Designing a minibinder against a bacterial AsnC family transcriptional regulator

The target is an AsnC family transcriptional regulator, with the sequence: MPPWEFITNHGAVLIMVFQHPKITGREISQQIGITERAVLRIVADLDDAGYIARTKEGRTNTYTVNQDLPLPGPILKDVAVGDLLDVLKIGSPDFATND

The starting minibinder is: SAEEEIAKELAQLMIEVVKYAKRKGLSYKKLKKWALALAALFEDPEEMVRETIKQLEKIDSEDAKIAKKVLKDVLEIMQQ

Modelled complex:
Amino acid sequence: MPPWEFITNHGAVLIMVFQHPKITGREISQQIGITERAVLRIVADLDDAGYIARTKEGRTNTYTVNQDLPLPGPILKDVAVGDLLDVLKIGSPDFATND
Amino acid sequence: SAEEEIAKELAQLMIEVVKYAKRKGLSYKKLKKWALALAALFEDPEEMVRETIKQLEKIDSEDAKIAKKVLKDVLEIMQQ
């Protein structure tokens, strides 16, 4: 298994913070069904790689997603995060909003 | 199976993607990028693409034929 398999749980977290920029680690943990510790690791991985950034507004983190970065791996080098987010919106008009 | 159910949903999404691309005049290259991005969400992308192609084969429409062709091209990229 590739150590950078963020596309599964990493992909889920990326999509979730895009949809809900002020979501907490606990909320992500509850939605995805993984531990808060696993969520914190994934968020750190995404942040370290530049896929997300956090800004602090009072006591709340607000996430932004860098849609210009390519997805990881050699076959995905010409595929941007924005391509993924765009295609997901087509199948579900409410995808970018809330459940 | 859960994999089969996900593949049915992906087949429908790919059909909607094809319809959208036709309406907006998007290139076939763009369709391939989007299909590749979707496949990459999964832990076993090649298997998911194969299963999605199987579900598309059950749908008799021009858009399903295009979606299947796109996914077959994606599968070739993954096997390189």

Every structure and every effect on binding described here is predicted by computation, not measured.

What happens when the binder has glutamine in place of Ala37 and arginine in place of Ala40? It underperforms the starting design by far in silico, and no reliable complex is predicted. Both alanines lie on the binder's second helix, Ala37 against target Leu84 and Ala40 against target Leu76. Long polar side chains probably fit poorly against these leucines, though either substitution could be responsible.

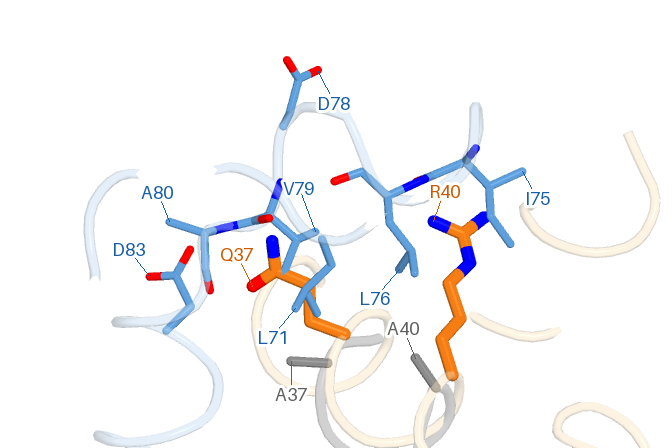
Gln37 and Arg40 overlaid on the earlier pose near target Leu76, Val79 and Asp83, with old side chains gray, new ones orange and target residues blue. Only one of the repeated predictions is pictured each time, with dashes for its possible hydrogen bonds; the description keeps to bonds found in a majority of the models.

How does the binder fare with isoleucine in place of Glu16 and glycine in place of Leu41? In silico it falls far below the parent sequence, the best design so far, and its placement becomes uncertain. Glu16 only grazes target Ile90, whereas Leu41, on the second helix, nestles among target Ile7, Ile15, Leu84 and Leu88. Glycine would empty that hydrophobic pocket and loosen the helix, making it the likelier cause.

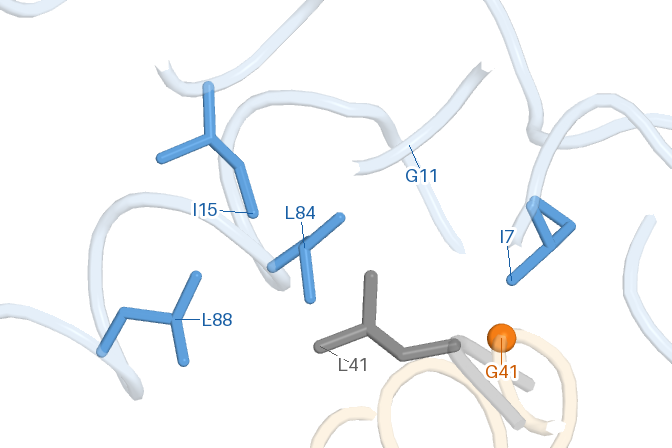
Gly41 overlaid on the earlier pose, with target Ile7, Ile15, Leu84 and Leu88.

What about lysine in place of the binder's Ala40 and arginine in place of its Ile77? This pair also underperforms heavily in silico, leaving no dependable model of the complex. Ile77, on the fourth helix, is barely within reach of target Ile75, while Ala40 rests on target Leu76. As with arginine before, a long charged side chain at position 40 may suit that greasy surface badly.

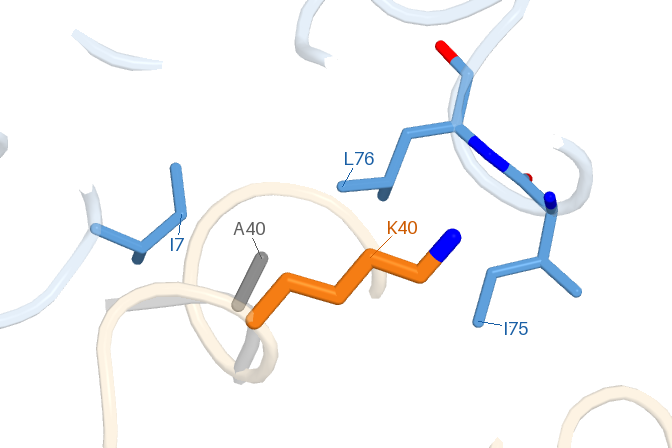
Lys40 overlaid on the earlier pose, with target Ile7, Ile75 and Leu76.

Suppose the second helix takes valine in place of Leu38 and methionine in place of Ala40: what follows? The design trails the parent sequence by a wide margin in silico. Yet Val38 still meets target Val87, Met40 still meets target Leu76, and the binder's Leu13 takes over from its Val17 at target Val87. These contacts do not explain the drop. Uncharged methionine at least permits a pose, but all the larger residues tried at position 40 appear in losing pairs, hinting at limited room.

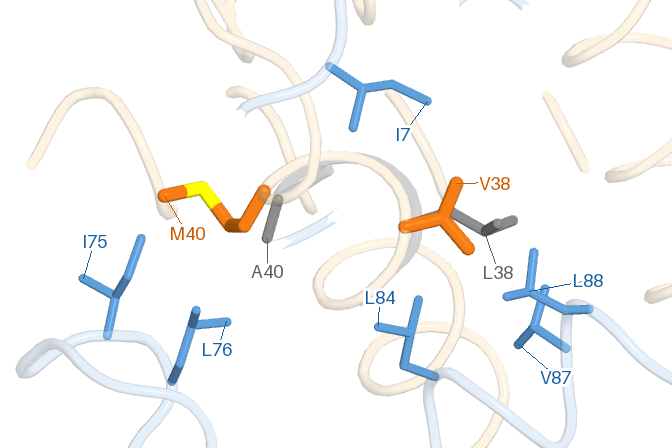
Val38 and Met40, with target Leu76, Leu84 and Val87.

What comes of tyrosine in place of both Lys30 and Glu43 in the binder? It performs far worse in silico, with no trustworthy docking. Lys30, on the second helix, forms a salt bridge with target Asp83, and Glu43, in the following loop, lies against target Thr8. Tyrosine cannot supply the charge pair and may crowd the loop; the round cannot separate these effects.

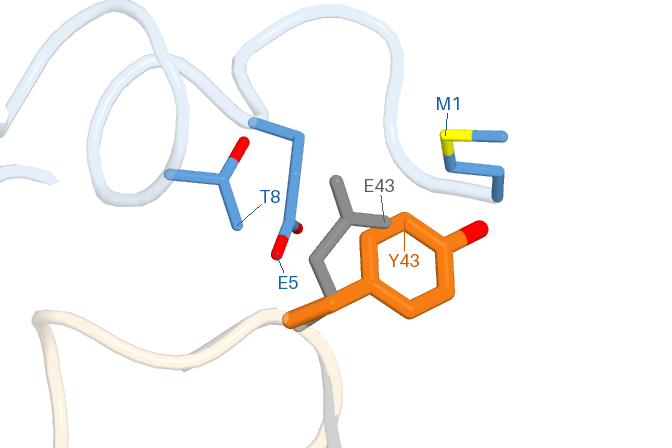
Tyr43 overlaid on the earlier pose, with target Met1, Glu5 and Thr8.

How does the binder respond to proline in place of Ala2 and phenylalanine in place of Ile6? It outperforms the parent sequence in silico, and both substitutions are carried forward. Neither original residue, near the start of the first helix, holds a steady contact. Now Pro2 lies against target Phe6, and the new phenylalanine meets target Pro3 and Phe6. The binder's Glu43 also reaches target Phe6 and its Ala37 reaches target Asp83, while its Val17 leaves target Val87. Proline and aromatic rings stack well together, so covering this additional patch plausibly explains the pair's gain.

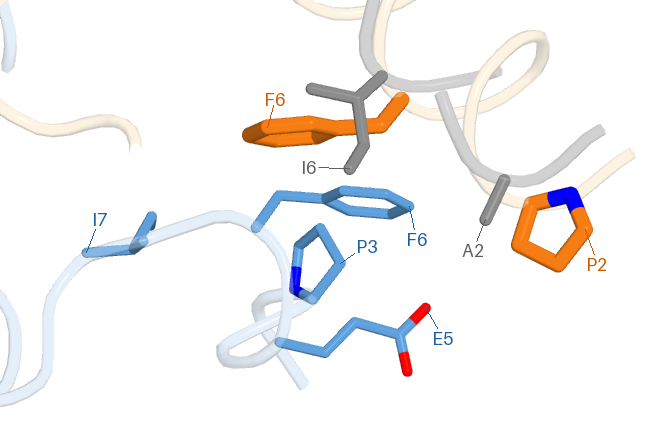
The binder's Pro2 and Phe6, with target Pro3, Phe6 and Ile7.

What is the effect of methionine in place of the binder's Pro2 and isoleucine in place of its Trp34? The result is severe underperformance in silico. Met2 only brushes target Glu5 and Phe6. Trp34, on the second helix, spans target Asp83, Asp86, Val87 and Ile90 and hydrogen bonds to Asp83, but isoleucine reaches only Val87. The binder's Lys33 trades a backbone hydrogen bond to target Asp78 for a salt bridge, and its Leu38 gains target Leu84 and Leu88. These changes apparently cannot offset the thinner coverage at both substituted sites.

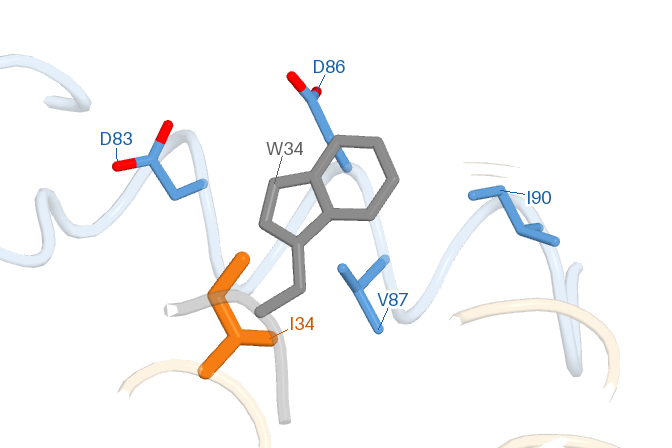
Ile34, with target Asp83, Asp86, Val87 and Ile90.

And if the binder carries leucine in place of Glu3 and aspartate in place of Ile77? It underperforms the parent sequence in silico. Leu3 touches target Phe6 as the glutamate does, and position 77 stays marginal to target Ile75. The differences lie elsewhere: the binder's Trp34 loses its hydrogen bond to target Asp83, its Leu36 leaves target Leu76, and its Phe42 replaces Glu43 against target Phe6. Which shift matters, if any, is unclear.

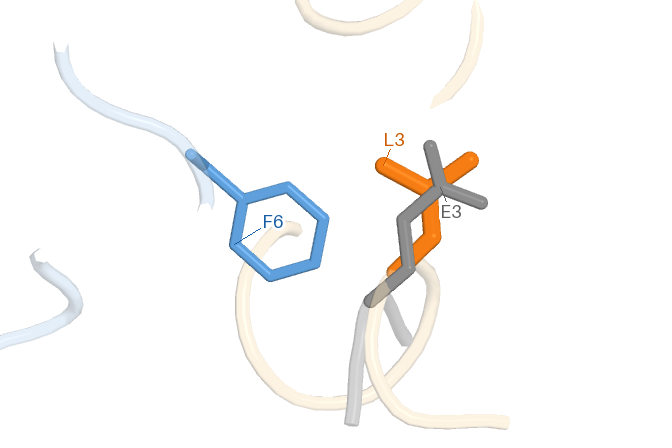
Leu3 beside target Phe6.

What do glutamate in place of Val17 and glutamine in place of Glu43 do to the binder? They put it far behind in silico, and the pose is no longer reliable. Val17, on the first helix, contacts target Ile90, where a carboxylate would probably be costly to bury. Glu43 rests on target Phe6 and Thr8 and shares a backbone hydrogen bond with that Phe6. Glutamine could in principle keep this bond, so suspicion leans toward Glu17, although both rounds altering Glu43 fare badly.

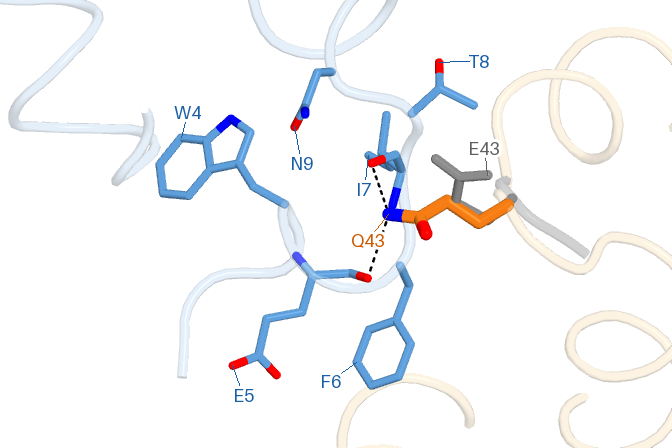
Gln43, with target Phe6, Ile7 and Thr8.

Where does the binder stand with histidine in place of Tyr20 and threonine in place of Ile77? It outperforms in silico and becomes the new parent sequence. His20, on the first helix, keeps a ring against target Ile90, and Thr77 remains at the fringe of target Ile75. The binder's Lys33 settles against target Asp78, while its Trp34 loses the hydrogen bond to target Asp83. That bond therefore looks dispensable, but the contacts offer little explanation for the gain.

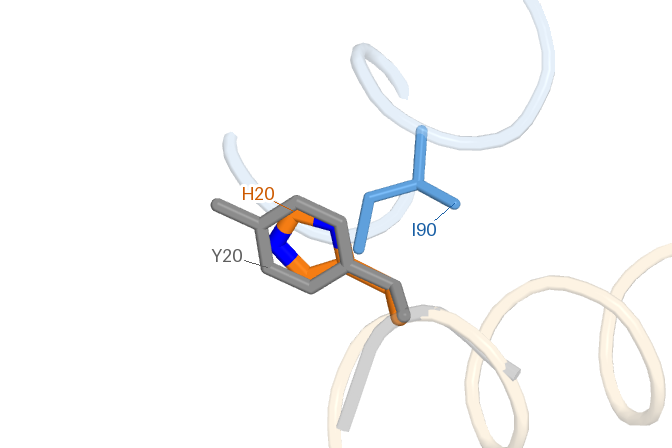
His20 beside target Ile90.

How does a binder with asparagine in place of Glu16 and isoleucine in place of Ala37 compare? It underperforms drastically in silico and cannot be placed with confidence. Glu16 is peripheral to target Ile90, while Ala37 sits against target Asp83 and Leu84. Isoleucine matches the leucine's chemistry, so bulk is the more plausible problem, though a role for Glu16 cannot be excluded.

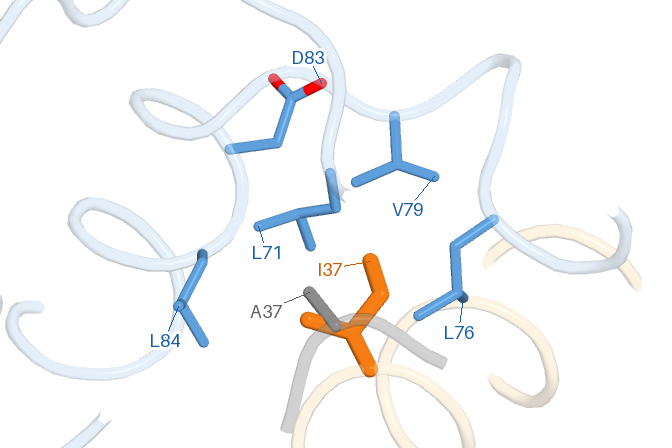
Ile37, with target Val79, Asp83 and Leu84.

What happens with leucine in place of the binder's Lys33 and valine in place of its Ala37? Again the design is far weaker in silico, with no settled pose. Lys33 lies along target Asp78 and Val79 and donates a hydrogen bond to the Asp78 backbone, which a leucine side chain cannot do. Even valine may be too large against target Asp83 and Leu84, and either change could account for the loss.

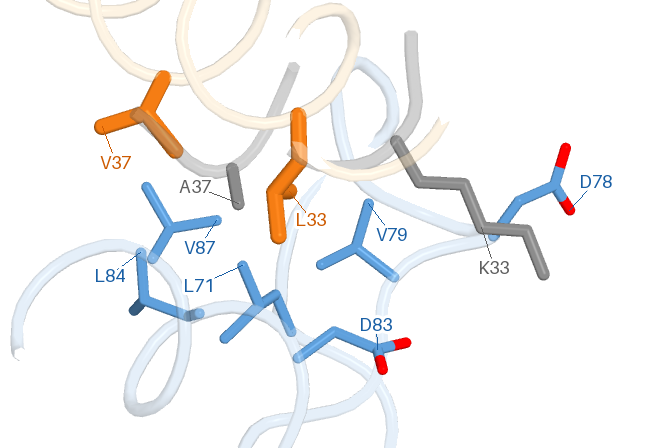
Leu33 and Val37, with target Asp78, Val79, Asp83 and Leu84.

What results from tyrosine in place of the binder's Phe6 and tryptophan in place of its Ala37? The parent sequence outperforms this variant by far in silico, and no credible complex emerges. Tyrosine adds a hydroxyl to the ring that meets target Pro3 and Phe6, while tryptophan puts great bulk beside target Asp83 and Leu84. Every replacement of Ala37 has accompanied a lost pose, suggesting that the helices approach too closely here for a larger side chain.

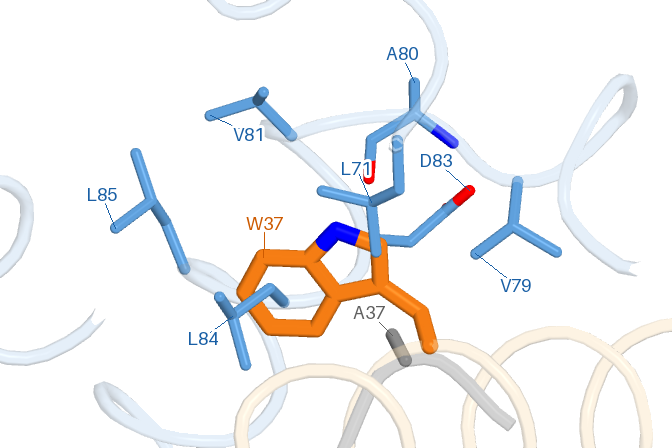
Trp37 overlaid on the earlier pose, with target Val79, Asp83 and Leu84.

What if tyrosine in place of the binder's Phe6 is paired with phenylalanine in place of its Leu36? This too underperforms greatly in silico, though a pose survives. Tyr6 holds no steady contact, and the binder's Met48 also loses target Phe6. On the second helix, Phe36 meets target Ile75 and Leu76, whereas the leucine meets Val79. The hydroxyl may disrupt the nonpolar cluster of rings, but Phe36 could share the blame.

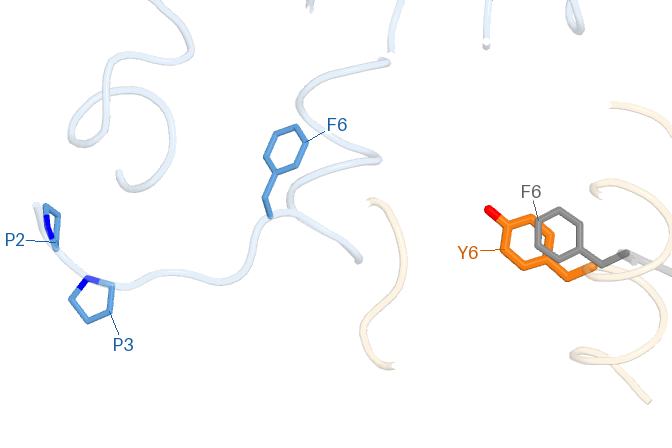
The binder's Tyr6, with target Pro2, Pro3 and Phe6.

How does the binder do with methionine in place of Phe6 and leucine in place of Met78? It underperforms in silico, by less than the tyrosine variants. Met6 keeps the contacts with target Pro3 and Phe6, and position 78, on the fourth helix, still only skims target Ile75. The binder's Val17 gains target Val87 and its Phe42 gains target Phe6, so the contacts alone do not explain the decline. A flexible chain may fit this patch less snugly than a flat, nonpolar ring.

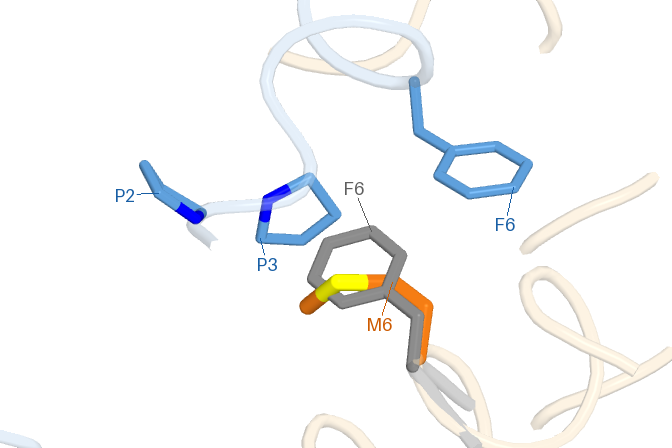
The binder's Met6, with target Pro2, Pro3 and Phe6.

What follows from glutamine in place of the binder's Glu9 and methionine in place of its Trp34? The design outperforms the parent sequence in silico, and both substitutions are kept. Gln9, on the first helix, just reaches target Met1, where glutamate has no steady contact. Met34 retains target Asp86 and Val87 but gives up Asp83 and Ile90. Meanwhile the binder's Leu13 gains target Ile90 and Phe95 and its Lys30 adds a salt bridge to target Asp86, although its Leu41 loses target Ile7. Unlike the short, branched isoleucine tried earlier, methionine may keep enough reach while letting its neighbours close in. The gain still belongs to the pair.

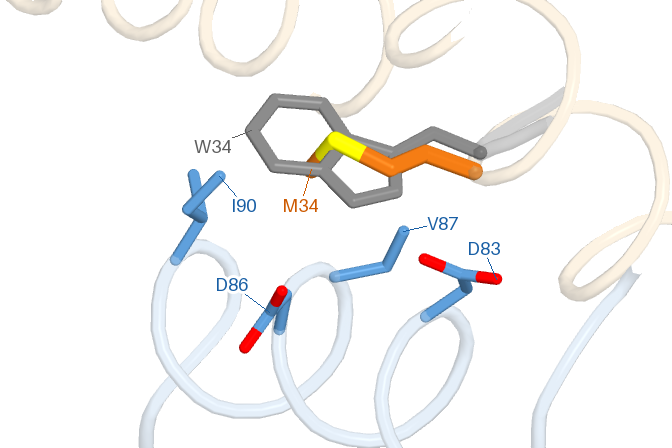
Met34, with target Asp83, Asp86, Val87 and Ile90.

That design is the best overall. It carries Pro2, Phe6, Gln9, His20, Met34 and Thr77, far outperforms the starting design in silico, and has a confidently predicted interface.

Its sequence is: SPEEEFAKQLAQLMIEVVKHAKRKGLSYKKLKKMALALAALFEDPEEMVRETIKQLEKIDSEDAKIAKKVLKDVLETMQQ

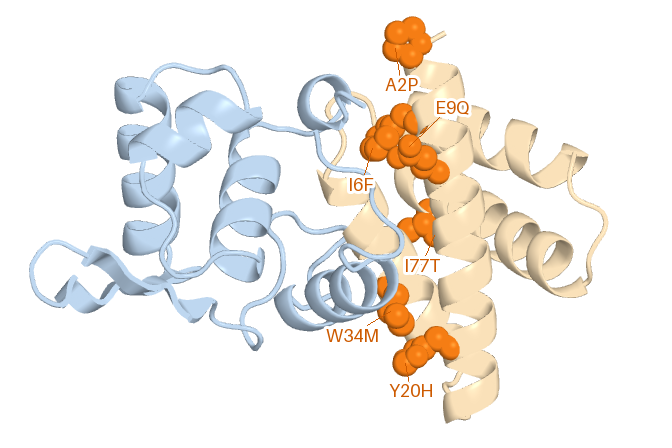
The final complex, with the target pale blue, the binder pale orange and side chains that differ from the start as orange spheres.

For this target, the predictions favor a binder whose second helix fits closely against a hydrophobic surface. They favor alanine at position 37 against target Asp83 and Leu84, a small residue at 40, and leucine at 41 against target Gly11, Ile15 and Leu84. Nonpolar Leu36 and Leu38 cover target Leu76, Val79 and Val87, with flexible Met34 over target Asp86 and Val87. At the acidic rim they favor lysines, with binder Lys30 pairing with target Asp83 and Asp86, and binder Lys33 bonding to the backbone of target Asp78.

On the first helix, the predictions favor the rings of Pro2 and Phe6 at the target's Pro3 and Phe6 patch, and Leu13, Val17 and His20 around target Ile90. The binder's Leu41 and Glu43 add backbone hydrogen bonds to target Thr8 and Phe6, respectively. With the caution that every substitution was tested in a pair, the predictions argue against enlarging binder positions 37 or 40, emptying 41, charging 17, removing the lysines at 30 or 33, altering Glu43, or placing isoleucine at 34 or tyrosine at 6.